Reading a nanobody interface on a cyanobacterial DUF1311 domain

At the middle of this site, on a surface built almost entirely of helices, sits a tryptophan, a broad, flat, greasy residue that offers a binder a large area to pack against. It belongs to a DUF1311 domain-containing protein from Cyanophyceae, and the sequence used here may be only one domain of it. The binder is a nanobody of 114 residues. Every structure and every ranking below came from a model's calculations, and nothing was measured at the bench, so whether any of these designs really binds is unknown.

Target sequence: MIGGSMKQQHIAWVTGLAIALGVSLVGHKTQTLQAQAPNVDCQAPRGTPEYNYCAQEHYAEVDTKLNRVYQDWKERLNPAAQTKLTDAALDWIDYRDAHCAFDVREAIGGTGYSAYLNDCLASLTEARTAELEYQTTLIP

Starting nanobody: QVQLQESGGGLVQAGGSLRLSCAASGSTLRGATAGWYRQAPGKQREFVAISAFQLLIYAGSVKGRFTISRDNAKNTVYLQMNSLEPEDTAVYYCNVKVDLRDYWGQGTQVTVSA

This is the structural model for those sequences.
């Protein structure tokens, strides 16, 4: 069974500021093509490229928290319970992927698709984290 | 078009180690779910390890012995396999999900001799 989910990053724009070989027609300073760290303020993103970037960074952040909560919970369980938690994690990934495929279906092919997908993944990831945290409060 | 190329398989004695690599082209692995599955002769393909971005999930049979990791700069996912047992003998497949579509490598043979 394939339980994995994939996300495509639109990182071409992040790494691919064109190294213009000098653009004399624009009358501006020569812009290097080498990648710079993105200068994006995710409290005030501008336009679709910045929304896409910020959505992915948010998903990365909440996914990191989920992993910490999941691993901490798993380590406190006996082997039989670890097996059940593992199975639940695989089924949750399948559910997350199927739900987000449905949720973002209208954005397929659009320039904002990455933001919609990452926002959906982040929302479900936050919800799952809360579910696991609640379960840890049920242990005596 | 996403293409996956596995490498690093081979013959190893029980207790040994191997590192499998899966190099992706045609799309970035950053943010993608990537994983390893295996299929022994006459058996169904089974889950080994998944990295859903940072979330890591391992099959119980490989817990503590196998480690999935990735290097986004090389667009590659790895499976470090330690303390190999004859029961680990299988064809190992890399899986990556890009835009919610699954892509599979051609597989690499791992054979663990007693």

Residues are numbered sequentially along each chain. The tryptophan is the target's W92, and around it lie the target's L66, N67, Y70, A89, L90 and I93. The starting nanobody covered this area mostly with its second loop, CDR2: L55 packed on L66, N67, Y70 and W92, while I57 packed on A89, L90 and I93. Next to it, F53 lay on the target's Y59 and A60. The third loop, CDR3, worked a second area, with K97 in a salt bridge to the target's D97 and L100 against D97, A101 and L117. Several hydrogen bonds came from the CDR2 backbone, to the target's D63, N67 and Q71.

The first step was the mutation L55S, in the middle of CDR2. This variant was predicted to bind the target far less tightly than the best design so far, which was still the starting one. L55 had packed on L66, N67, Y70 and W92. With S55 the model reached no trustworthy placement, so no new contacts can be read. Serine is small and polar, and it probably could not fill the space leucine had occupied on this greasy surface.

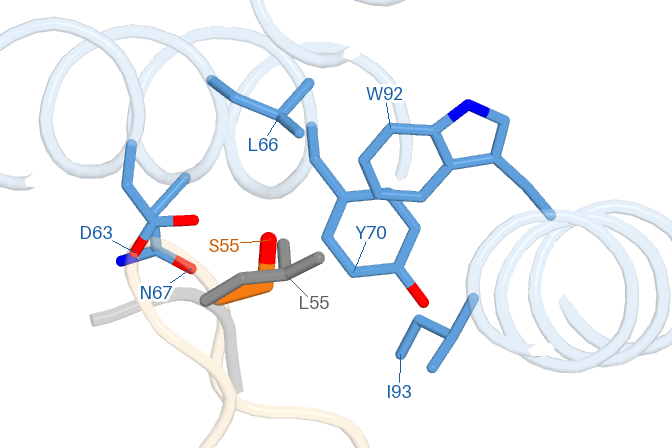
L55S, with the old side chain in gray, the new one in orange and the target's D63, L66, N67, Y70, W92 and I93 in blue. Here and below, any dashes link polar atoms that lie close in one sampled model; the description keeps to bonds found in a majority of the models.

The next step paired A52K, in CDR2, with L100S, in CDR3. Against the target, the pair made for a much worse binder, by the model's estimate, and the starting design was kept. A52 had packed on the target's I93, and L100 on D97, A101 and L117. Once again the model could not place the variant reliably. Both mutations put a polar or charged group where a nonpolar one had been, a likely source of trouble, but the pair does not show which mattered more.

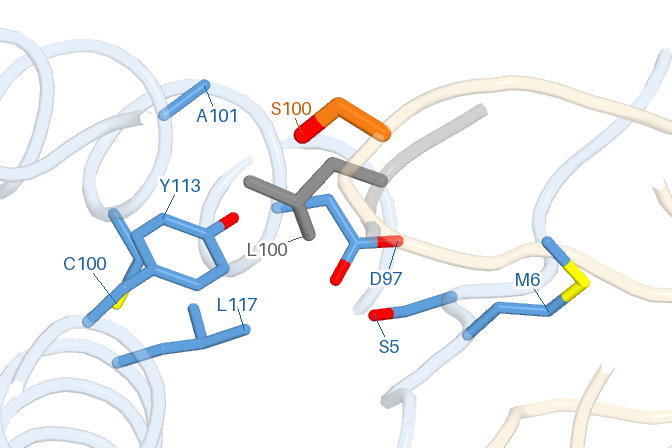
L100S beside the target's D97, C100, A101, Y113 and L117.

Position 55 came up again with L55F. Set against the starting design, its predicted binding was found to be superior, and F55 was carried forward. The backbone hydrogen bond to D63 stayed, as did the packing on L66, N67, Y70 and W92, and the new side chain also reached I93. The binding pose shifted, F53 gained packing on Q56 and D63, and I57 gave up I93. Phenylalanine is larger than leucine and aromatic, which probably suits a surface containing a tyrosine and a tryptophan.

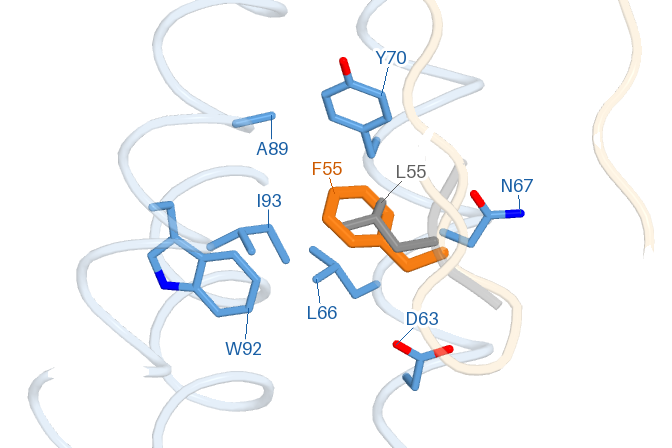
L55F among the target's D63, L66, N67, Y70, A89, W92 and I93.

V98K followed, in CDR3 between K97 and D99. This variant was expected to bind the target less tightly than the best design so far, so V98 stayed. Neither V98 nor K98 had a steady contact with the target. The differences lay next door: K97 no longer packed on the target's D97, and L100 no longer packed on L117. The harm may therefore have been indirect, through the neighbors.

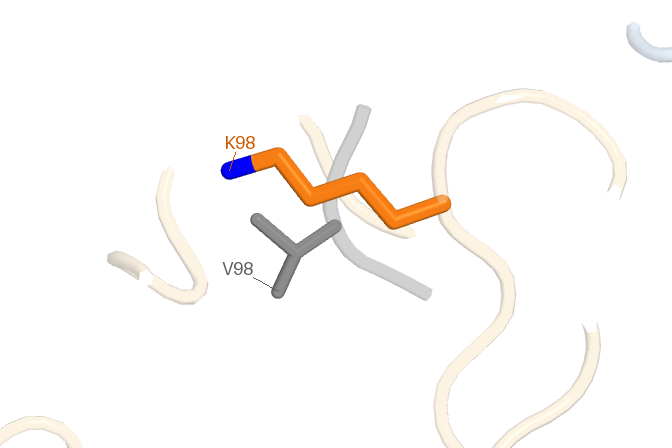
V98K in CDR3, with no target residue close enough to be drawn.

F53R, in CDR2, was the next mutation. Against the target it made for a worse binder in the model's ranking, and F53 was retained. F53 had packed on Q56, Y59, A60 and D63. R53 still lay on Y59 and A60, and its side chain formed a hydrogen bond to the backbone of Q56, but its packing on Q56 and D63 was gone, as was a separate hydrogen bond from the binder's R30 to Q56. One new polar contact probably did not repay those losses.

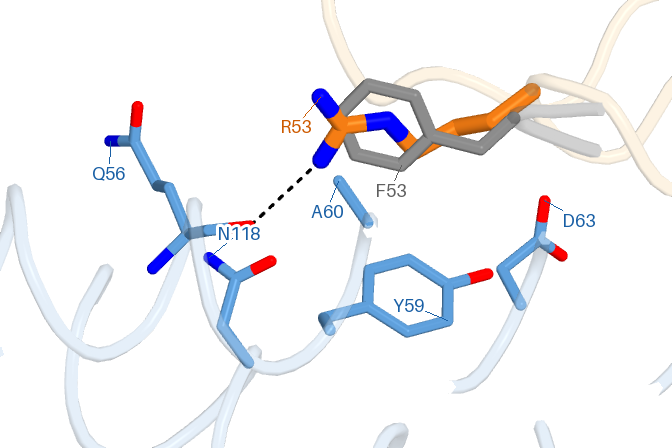
F53R near the target's Q56, Y59, A60 and D63.

Next came G26F, at the start of CDR1. Set against the best design so far, its predicted binding was found to be inferior, and G26 stayed. Position 26 made no steady contact before or after. The pose shifted, R30 gained packing on Q56 and F53 lost its own packing there. That even trade does not explain the result.

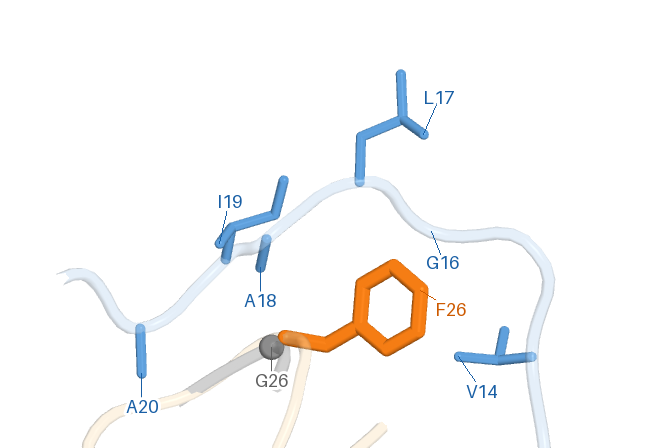
G26F, with the target's V14, G16, L17, A18, I19 and A20 nearby.

K97T then tested the charged end of CDR3. The variant was predicted to bind far less tightly than the best design so far, and K97 was kept. K97 had both packed on the target's D97 and formed a salt bridge with it. Threonine carries no charge and cannot make that bridge, which is the likeliest reason, although the model gave no dependable pose from which to check.

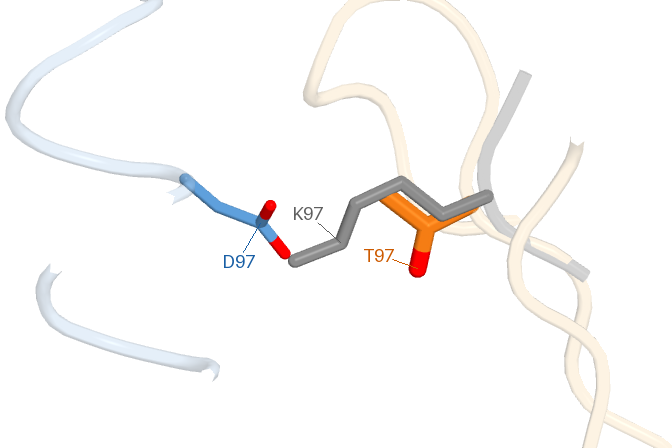
K97T facing the target's D97.

The following step joined F55L with L100G. Against the target, the two together made for a worse binder, as computed, and neither was adopted. L55 kept the backbone hydrogen bond to D63 and the packing on L66, N67, Y70 and I93, but lost W92. L100 had packed on D97, C100, A101 and L117, whereas G100 only grazed A101. Glycine has no side chain to pack with, so a loss at 100 is easy to imagine, but the pair cannot divide the blame.

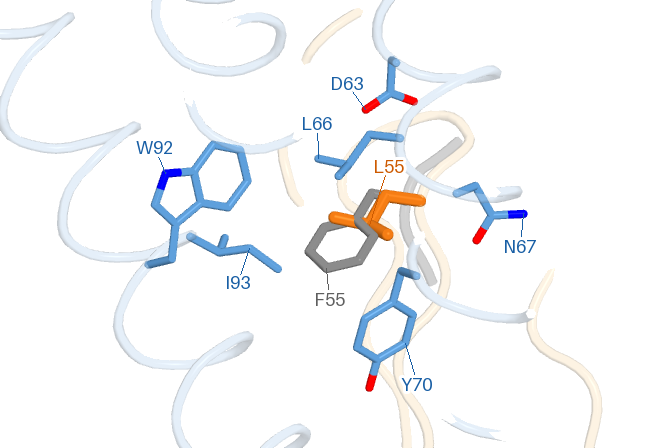
F55L beside the target's D63, L66, N67, Y70, W92 and I93.

Y103F, late in CDR3, removed a single hydroxyl group. Set against the best design so far, its predicted binding was indistinguishable, and Y103 was left in place. Neither side chain had a steady contact with the target. The pose moved, but no listed contact changed, in keeping with a position that matters little to this interface.

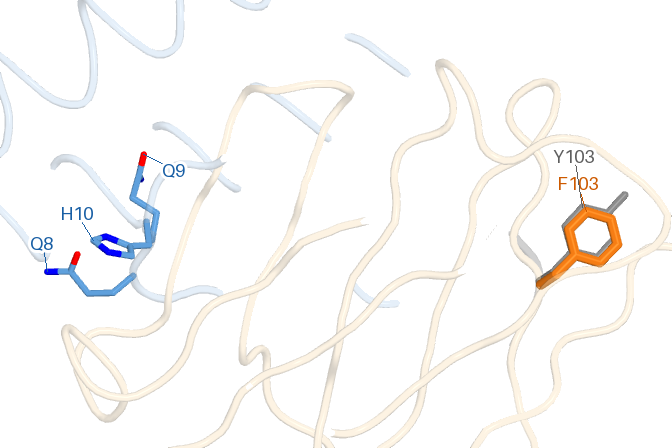
Y103F, with the target's Q8, Q9 and H10 nearby.

F55L returned, this time with S27T in CDR1. The double variant was expected to bind the target less tightly than the best design so far, which remained unchanged. Position 27 had no steady contact in either form. L55 held the backbone hydrogen bond to D63 and the packing on L66, N67 and Y70, but gave up both W92 and I93. Q54 gained packing on D63 and T64. The smaller reach of leucine probably contributed, though S27T was not tested alone.

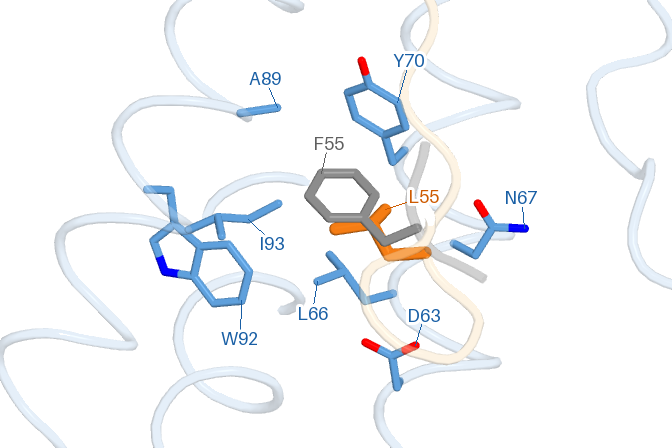
F55L among the target's D63, L66, N67, Y70, A89, W92 and I93.

The next pair was A52L in CDR2 and D102N in CDR3. Against the target, it made for an unchanged binder, in the model's view, and was not carried forward. In the F55 design, A52 had only brushed Y59, D63 and R96, and L52 did little more, adding a light touch on I93. The binder's T33 lost its hydrogen bond to R96, F55 came off I93 and K97 stopped packing on D97, while F53 gained a backbone hydrogen bond to D63 and Q54 packed on T64. These gains and losses may have roughly cancelled.

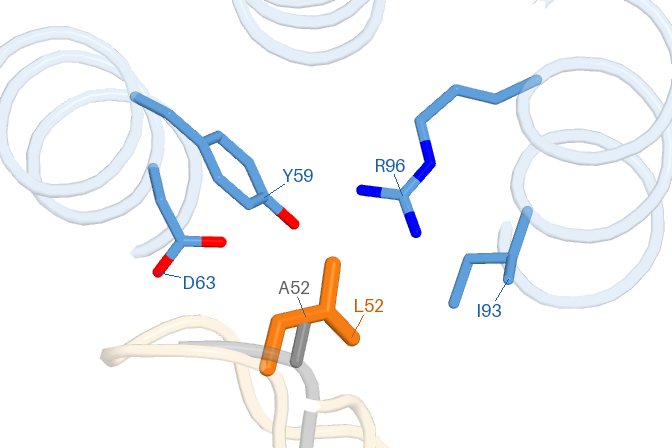
A52L near the target's Y59, D63, I93 and R96.

F55I was then combined with L100N. Set against the best design so far, the pair's predicted binding was found to be far inferior, and both original residues stayed. I55 kept the backbone hydrogen bond to D63 and packed on D63, L66 and N67, but lost Y70, W92 and I93. N100 packed only on A98, leaving behind the four residues L100 had covered. Both hydrophobic contact areas shrank, a plausible cause of so large a drop, with the shares unresolved.

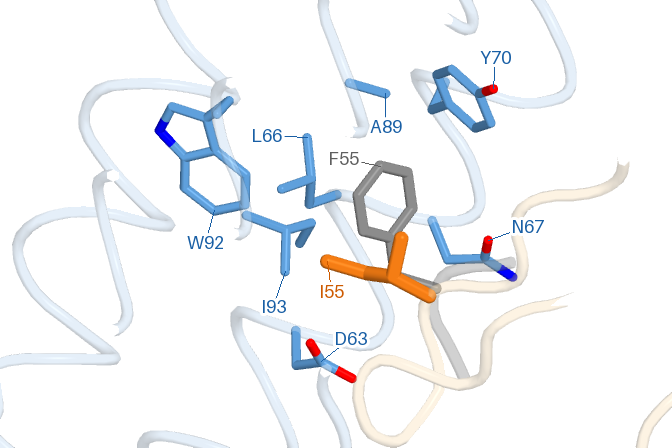
F55I beside the target's D63, L66, N67, Y70, A89, W92 and I93.

Two neighbors changed in the next step, F53Y and F55L. The variant was predicted to bind less tightly than the best design so far, and both phenylalanines were kept. Y53 packed on A60 alone, where F53 had covered Q56, Y59, A60 and D63. L55 again lost W92 and I93. A52 gained packing on I93, and Q54 on D63 and T64, but this probably did not make up for the packing lost at the two mutated positions.

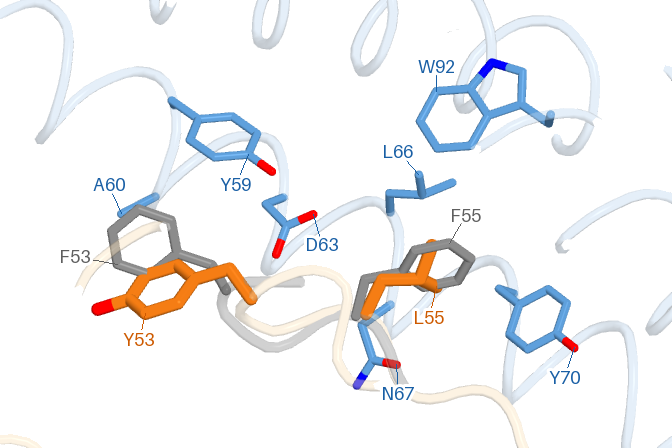
F53Y and F55L, with the target's Y59, A60, D63, L66, N67, Y70 and W92.

T28V, in CDR1, was paired with A52R, in CDR2. Against the target, they made for a much worse binder, according to the model, and were set aside. T28 had no steady contact and A52 only light ones. No reliable pose emerged, so the contacts cannot explain the result. A long, charged arginine facing the nonpolar I93 is one possible cause, but T28V was not separated from it.

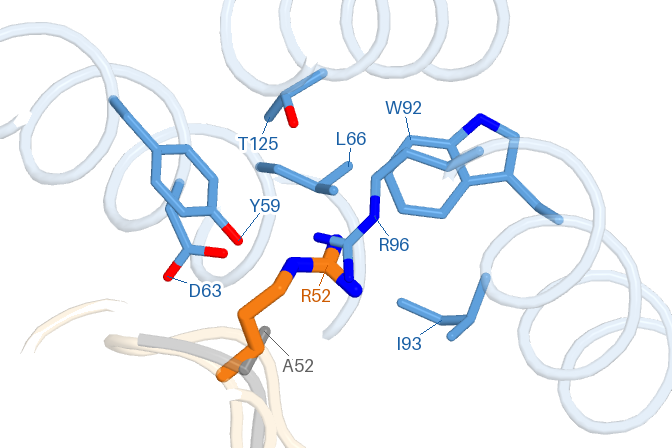
A52R near the target's Y59, D63, L66, W92, I93 and R96.

G26E brought a second side chain to position 26. Set against the best design so far, its predicted binding was found to be inferior, and the glycine stayed. Like G26F, it made no steady contact, and F53 lost its packing on Q56. Adding any side chain here may disturb the loop, though the contacts offer only that faint clue.

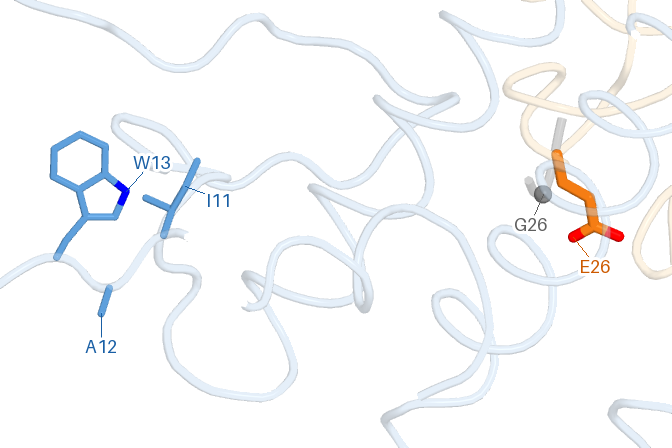
G26E, with the target's I11, A12 and W13 nearby.

F53T and Q54N changed adjacent CDR2 residues. Together they were expected to bind the target as well as the best design so far, and they were not adopted. T53 merely grazed Y59, A60 and D63. N54 kept the backbone hydrogen bond to D63, packed on D63 and T64, and used its side chain to hydrogen-bond T64 and the backbone of A60. The new polar contacts may have offset the packing lost at 53.

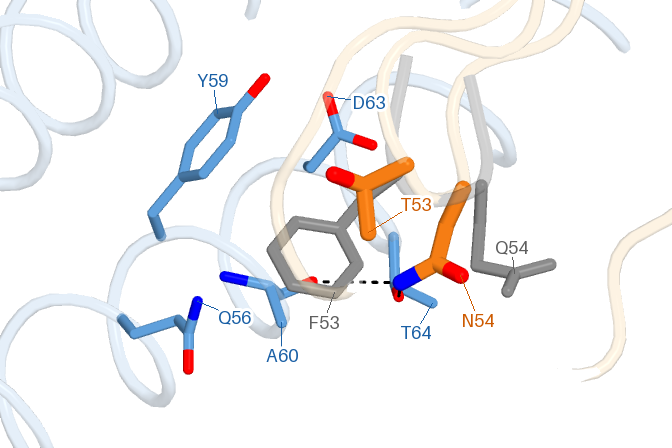
F53T and Q54N beside the target's Q56, Y59, A60, D63 and T64.

The last step combined A52V with F53L, both in CDR2. Against the target, this pair made for a better binder, by prediction, and both mutations were carried forward. V52 packed on I93, which A52 had not done in the F55 design. L53 kept Y59, A60 and D63 but let go of Q56. Hydrogen bonds from R30 to Q56 and from T33 to R96 disappeared, as did F55's packing on I93. Better nonpolar packing by V52 may have outweighed these losses, but the two mutations were never separated.

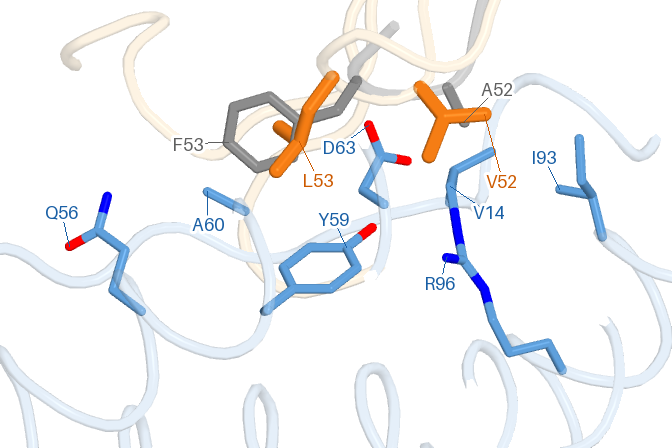
A52V and F53L near the target's Q56, Y59, A60, D63, I93 and R96.

That made the overall best design the starting nanobody with A52V, F53L and L55F, predicted to bind far better than the original.

Final nanobody: QVQLQESGGGLVQAGGSLRLSCAASGSTLRGATAGWYRQAPGKQREFVAISVLQFLIYAGSVKGRFTISRDNAKNTVYLQMNSLEPEDTAVYYCNVKVDLRDYWGQGTQVTVSA

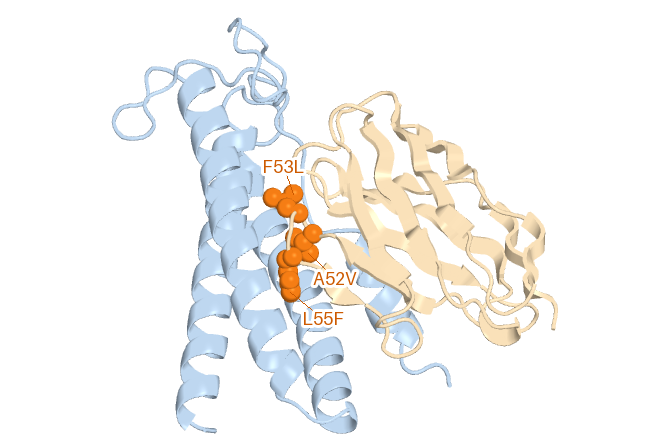
The whole final complex, target in pale blue and binder in pale orange, with the side chains that differ from the start as orange spheres.

What this target seems to want, as far as the predictions go, is a greasy CDR2 and a charged, greasy CDR3. Position 55 carries the center, and the model favored phenylalanine there, lying on L66, N67, Y70 and W92. Leucine served less well, and serine alone was very costly. At 53 a nonpolar side chain over Y59 and A60 is favored: leucine appeared in the best design, arginine alone was worse, and threonine held level only alongside Q54N. At 52 a modest nonpolar residue such as valine can meet I93, while lysine and arginine both appeared in pairs that fared very badly. In CDR3, K97 should stay to face the target's D97. L100 is best left as leucine over D97, A101 and L117, since serine, glycine and asparagine all came in losing pairs, though never alone. The predictions also advise against adding a side chain at G26 or a lysine at 98, even though neither position touches the target steadily. Y103 tolerated phenylalanine. The backbone hydrogen bonds from positions 54, 55 and 56 to D63, N67 and Q71 persist in the final design, so changes that might distort that stretch of CDR2 deserve caution.